# Reading a nanobody's interface with a Deinococcus helix-turn-helix protein

The surface this nanobody covers on its target, a helix-turn-helix domain protein from Deinococcus, has three main parts: a leucine-rich helical patch, the exposed edge of a strand, and a largely polar tail.

Target sequence: MDLDQKLRQQLRAEMARQGVTQAELARRLGVQAPTVAQVVTGRRGHIPRSLVQILDELGLTLTVCPKDEQP

Starting nanobody: QVQLQESGGGLVAAGGSLRLSCAASGNIDSIDITGWYRQAPGKERELVASITSGGFTNYADSVKGRFTISRDNAKNTVYLAMASLKPEDTAVYYCAAGYLRISRRGPFSPEAWAYWGQGTQVTVSS

Here is the predicted structure of the unmutated complex.
């Protein structure tokens, strides 16, 4: 599984756990809902700044870990 | 297992350039991120630059505009191109590799990286 797919799966799981929708994220960040959807679905080929902003809004961050953990 | 081997260190005059290489071998397909750390005598290791498997880069403020991290997927090698070198850049440079995940907490720390190289000395003379 490539890095983009792995991180997007984890993001979707965290959004579900927190009960936060894509529409709510778009509202909080002042962006259009399709912009959030593109990040959440992993349709971009890299880690864009908008992903970092979404993670920060959810109280999350990217971190390095010593084991390859898959959801 | 992943093995990392640094090369390209040496002695260089201030204002000069060097390119460090970090060649990776073993089970490398799952590696998410590669980084360069440096450790000067009497100091803690500090992250200098990192690059994800997708090409996203990050740099310490002290090296922005002077250092460039890049990768060559065909050679499984990550490079650190160092320009405009200063005596303060003198250190042992270490390559590190690991995995990324989303977490509710915690900044990066050296203990979080799964694999480390042995280090290569860079000495910048004044």

Each chain is numbered sequentially, without an antibody numbering scheme. All structures and binding effects here are computed, and it would take experiments to confirm them.

The nanobody's third binding loop, CDR3, lies along the strand, where binder Y99, R101 and S103 make backbone hydrogen bonds with target C65, T63 and T61, respectively. Between them, binder L100 and I102 reach toward the helices. Every mutation is made in the binder, and each mutant is built from and compared with the working design, the best one so far.

## The strand edge and its neighbours

In the starting design, binder I28 has no lasting contact, while R101 lies against target T63 and C65 in addition to its backbone bond. What does I28T+R101F do to the bound state?

It is predicted to destabilise it, so the starting design stays. No reliable bound arrangement emerges. Phenylalanine may be a poor match for the nearby polar tail, but I28T could also contribute.

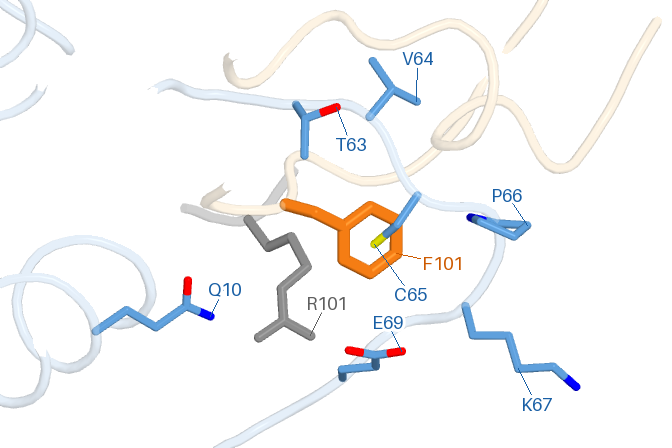
R101F is overlaid on the earlier pose, with the old side chain gray, the new one orange, and target residues including T63, C65 and E69 blue. Dashes in these pictures mark polar contacts in a single prediction; the text goes by what most predictions agree on, which may be fewer bonds.

Binder F56 rests on target I47, and binder A112 on target V64. Does F56S+A112S improve binding?

Yes, predicted binding improves, and this becomes the working design. Both serines keep those contacts, and S56 adds a hydrogen bond to the backbone of I47. That bond plausibly helps, although neither mutation is tested alone.

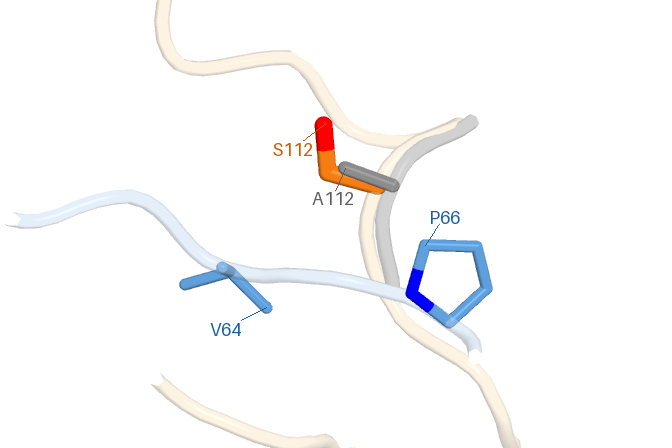
A112S is shown beside target V64 and P66.

Binder R101 now also forms a salt bridge with target E69, whereas binder G54 has no steady partner. Does G54H+R101N send binding up, send it down or leave it flat?

Far down, by prediction, and the mutant is dropped. Its placement is uncertain, but the shorter, neutral asparagine cannot keep the salt bridge, and histidine may crowd the space around position 54.

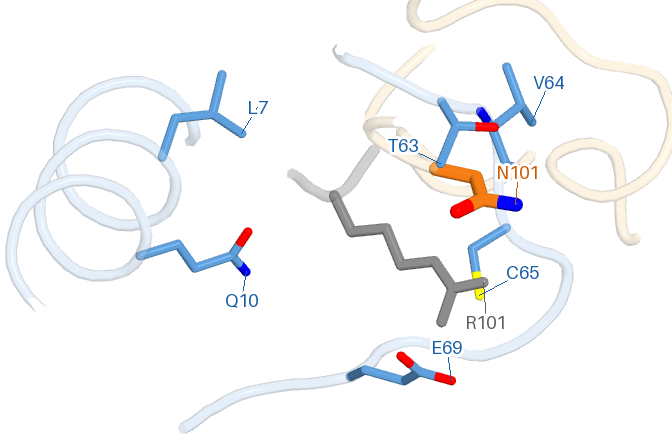
R101N is overlaid on the earlier pose near target Q10, T63 and E69.

Binder D32 touches target L3 and pairs its charge with K6, while binder S103 bonds to the strand at T61. What should we expect from D32Q+S103L?

Binding is likely much impaired, with no dependable model of the complex. Glutamine removes the charge facing K6. Leucine can still make backbone bonds, so any harm from it may come through bulk.

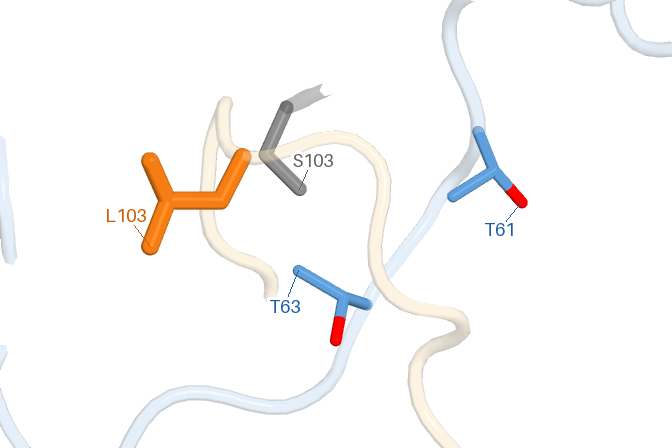
S103L is superimposed beside target T61 and T63.

Binder T52 and L100 both lean on target L3, and L100 also touches V64 and bonds through its backbone to K6. Could T52G+L100Y boost binding?

No, it is predicted to reduce binding sharply, and the new contacts cannot be trusted. Glycine may leave a gap over L3, while tyrosine may be too large for the space between helix and strand.

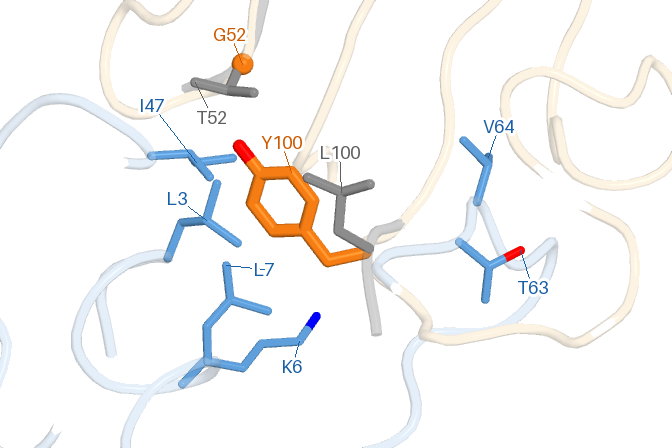
T52G+L100Y is overlaid on the earlier pose near target L3, K6 and V64.

Besides its backbone bond to C65, binder Y99 lies along target C65 through D68, while S103 holds the other end of the pairing at target T61. Is Y99K+S103L likely to strengthen binding?

No, it is expected to weaken it greatly, and the mutant finds no convincing fit. Lysine replaces a broad ring with a positive charge near target K6 and K67, which may be unfavourable. S103L, now seen in two poor mutants, is also suspect.

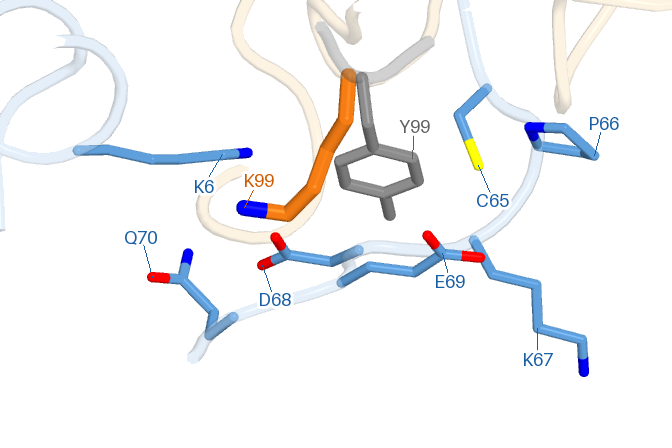
Y99K is superimposed near target K6, P66, K67 and D68.

Binder G98 only grazes target V64 and C65, and S103 still pairs with target T61. How does G98S+S103P affect the bound state?

The modelled bound state is strongly destabilised, with no clear geometry. Proline lacks the amide hydrogen used in strand pairing and restricts the backbone, making it a likely culprit, though the added side chain at 98 may matter too.

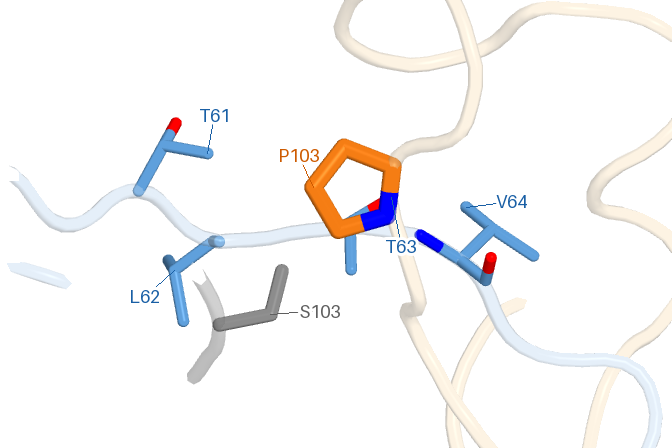
S103P is overlaid on the earlier pose along target T61 through V64.

## Between the helices and the tail

Binder R101 pairs with target T63, touches C65 and bridges to E69. Binder I102 sits among target L7, Q10, L11, L55 and L60, its backbone bonded to Q10. Does R101H+I102V bind better than the working design?

Yes, predicted binding improves greatly, and both mutations are carried forward. H101 keeps the T63 bond, touches K6, C65 and the tail from D68 to P71, and hydrogen-bonds to Q10 and the E69 backbone. V102 loses L11 but gains a backbone bond to Q70, and binder R104 now touches target R17.

The compact, polar ring seems to gather helix and tail around itself, perhaps repaying the lost salt bridge. The smaller valine may help make room, so the credit belongs to the pair.

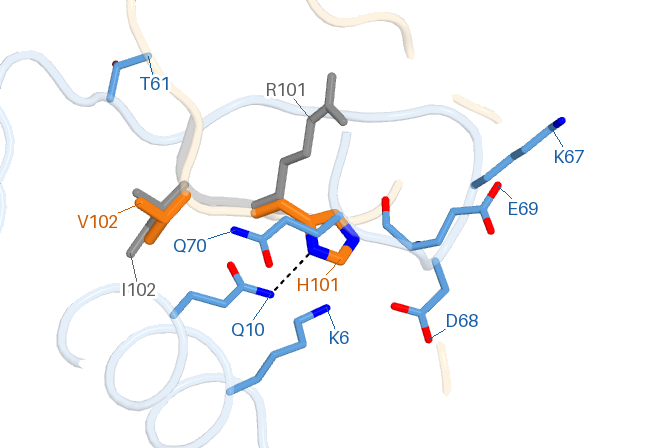
R101H+I102V is shown among target K6, Q10, E69 and Q70.

Binder T52 still touches target L3, and binder Y99 bonds to target C65 while covering P66 through D68. With T52Y+Y99H, is binding up, down or flat?

Steeply down, in the prediction, and the contacts are unresolved. Histidine may cover the tail less well than tyrosine, or the large ring at 52 may fit badly against L3.

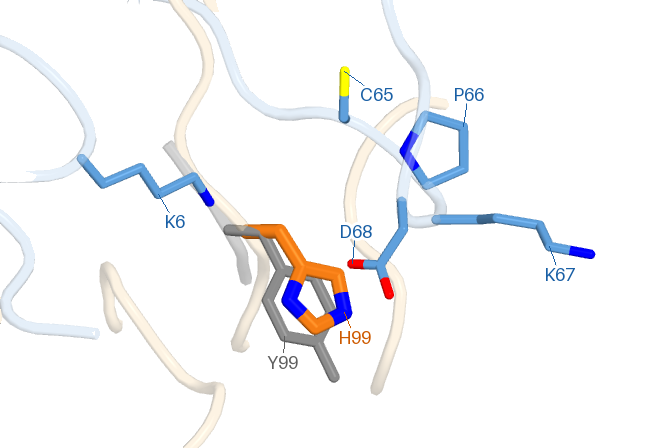
Y99H is shown with target K6 and C65 through D68.

Binder Y99 lines the start of the target's tail, while H101 links that tail to target K6 and Q10. What is the expected outcome of Y99K+H101R?

Binding is likely far poorer, and no credible complex appears. Arginine served at 101 in earlier designs but probably cannot reproduce the histidine's network. Y99K again removes the aromatic ring, so both may contribute.

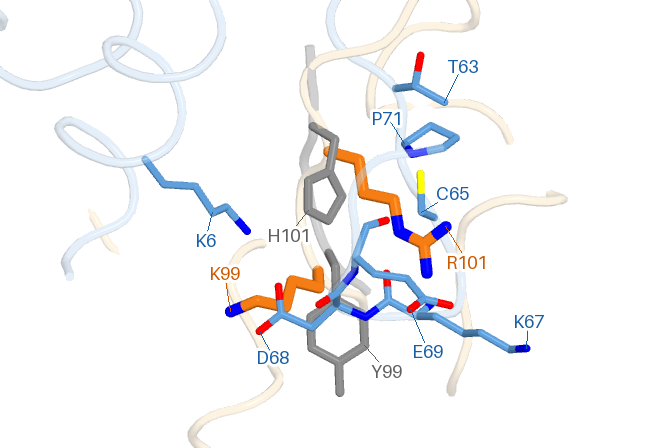
Y99K+H101R is overlaid on the earlier pose near target K6, D68, E69 and P71.

## The rim of the interface

Binder S30 just brushes target D68, and binder A114 sits against target P66. Could S30Q+A114Y tighten binding?

No, the computed result is a large loss. The pose is too uncertain to show why, although a spot that accommodates alanine against P66 may lack room for tyrosine.

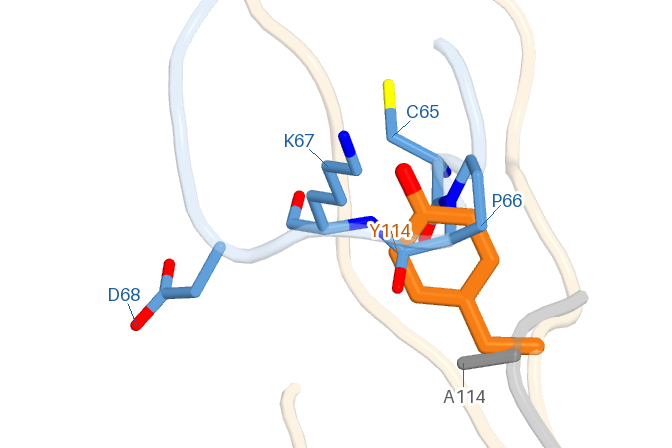
A114Y is superimposed beside target C65 through D68.

Binder R105 forms a salt bridge with target D56 and a backbone bond with G59, while at the strand's other end binder Y99 holds target C65 through D68. Is Y99S+R105T likely to strengthen binding?

No, predicted binding is much weaker, with no settled arrangement. Serine gives up the ring's surface and threonine gives up the charge, which may loosen both ends of the pairing.

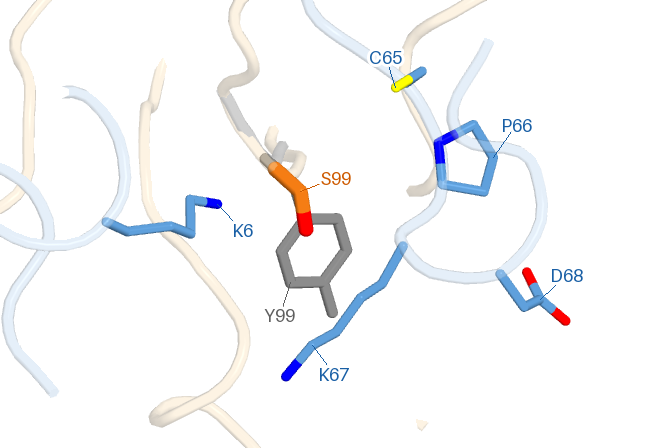
Y99S is shown near target P66, K67 and D68.

In the working design, the backbone of binder G54 bonds to target H46, and binder F108 has no persistent contact. How would you describe the effect of G54T+F108I on the bound state?

It is predicted to be stabilised, and this mutant becomes the working design. T54 trades the H46 bond for contact and a hydrogen bond with target D4, I108 meets target V64, and binder L100 gains target L62. Together these apparently outweigh what binder R104 loses, its salt bridge to target E14 and its contact with R17.

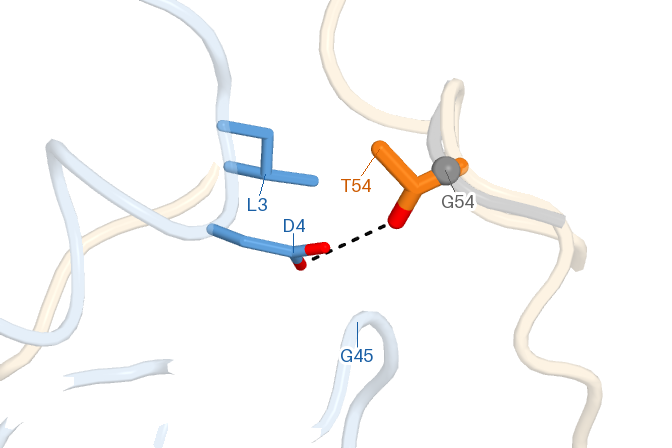
G54T is shown with target L3, D4 and G45.

Binder R105 retains its salt bridge to target D56, and binder E111 only skims target P66. Does R105F+E111F improve on the working design?

No, modelled binding declines severely, leaving no trustworthy contacts to inspect. Phenylalanine cannot pair with the charge of D56, a loss shared with R105T, though neither mutation is isolated.

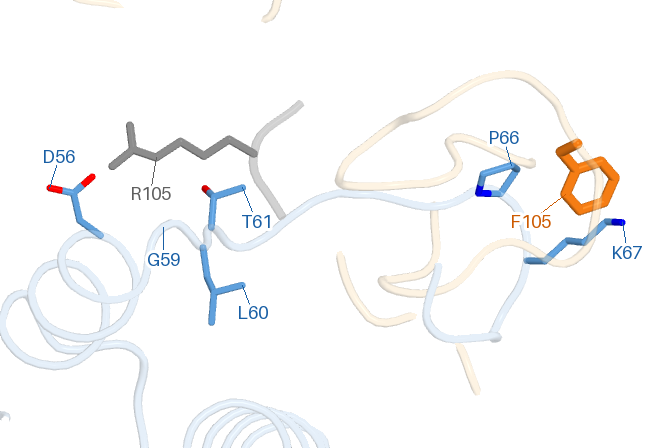
R105F is overlaid on the earlier pose near target D56, G59 and L60.

## The helical face

Binder D32 touches target L3 and bridges to K6, but also sits near the like charge of D68. Binder A114 remains against target P66. Does D32W+A114S move binding up, down or not at all?

Down by a wide predicted margin, with the mutant's position in doubt. As with D32Q, losing the K6 salt bridge may cost more than relieving the repulsion gains. The polar serine at 114 could add to the loss.

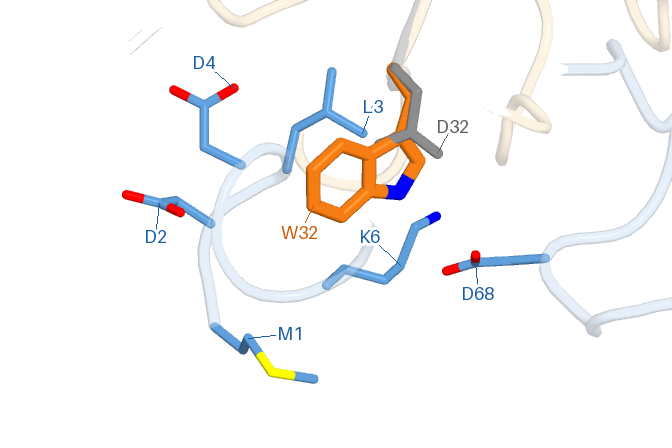
D32W is superimposed near target L3, K6 and D68.

Binder S56 touches and hydrogen-bonds to target I47. Binder V102 nestles among target L7, Q10, L55 and L60, its backbone bonded to Q10 and Q70. What would you expect of S56L+V102D?

Binding is likely greatly impaired, and the mutant, lacking a reliable pose, is set aside. Burying aspartate's charge among leucines is probably costly, and leucine at 56 has no hydroxyl to offer the I47 backbone.

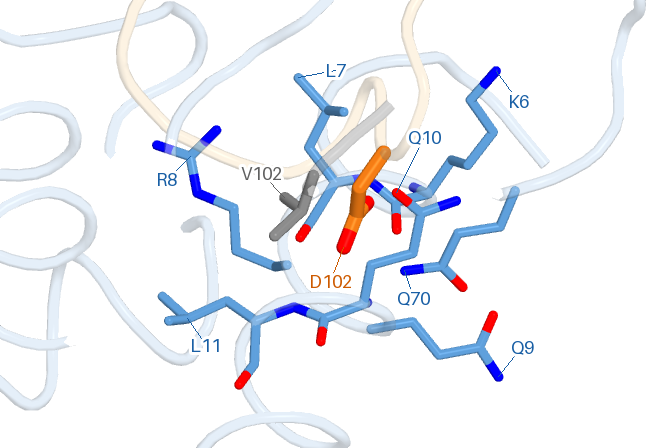
V102D is overlaid on the earlier pose near target L7, Q10 and L11.

## What this surface asks of a binder

The best design overall carries G54T+F56S+R101H+I102V+F108I+A112S. It is predicted to bind far better than the start, with moderate confidence in its modelled interface.

Final sequence: QVQLQESGGGLVAAGGSLRLSCAASGNIDSIDITGWYRQAPGKERELVASITSTGSTNYADSVKGRFTISRDNAKNTVYLAMASLKPEDTAVYYCAAGYLHVSRRGPISPESWAYWGQGTQVTVSS

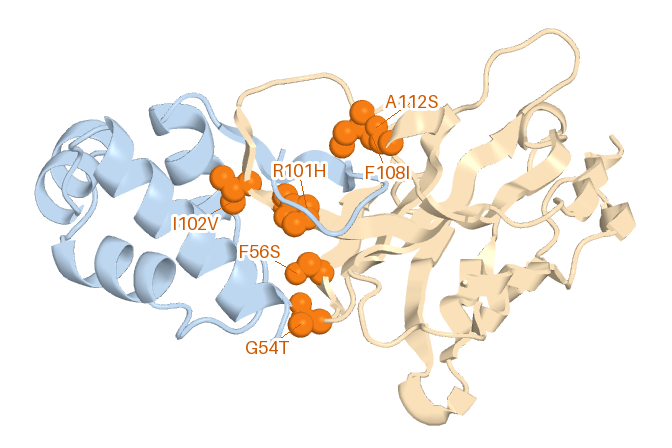
The final complex shows the target in pale blue and the binder in pale orange, with side chains that differ from the start as orange spheres.

The predictions favor a CDR3 whose backbone pairs with the target strand through positions 99, 101 and 103. Along it they favor tyrosine at 99 against the tail, leucine at 100 between helix and strand, histidine at 101 between helix and tail, a compact hydrophobic residue such as valine at 102, and a small serine at 103.

Around that core, they favor small hydroxyl side chains at binder 54 and 56, contact with target V64 from I108 and its neighbours, and alanine at 114. Binder D32 and R105 supply charges that complement target K6 and D56.

They argue against proline in the paired strand, charge in the leucine patch, loss of either of those salt bridges, replacement of Y99, and large rings at 52, 100 or 114. Because every mutant carries two mutations, each preference for a single position remains an inference.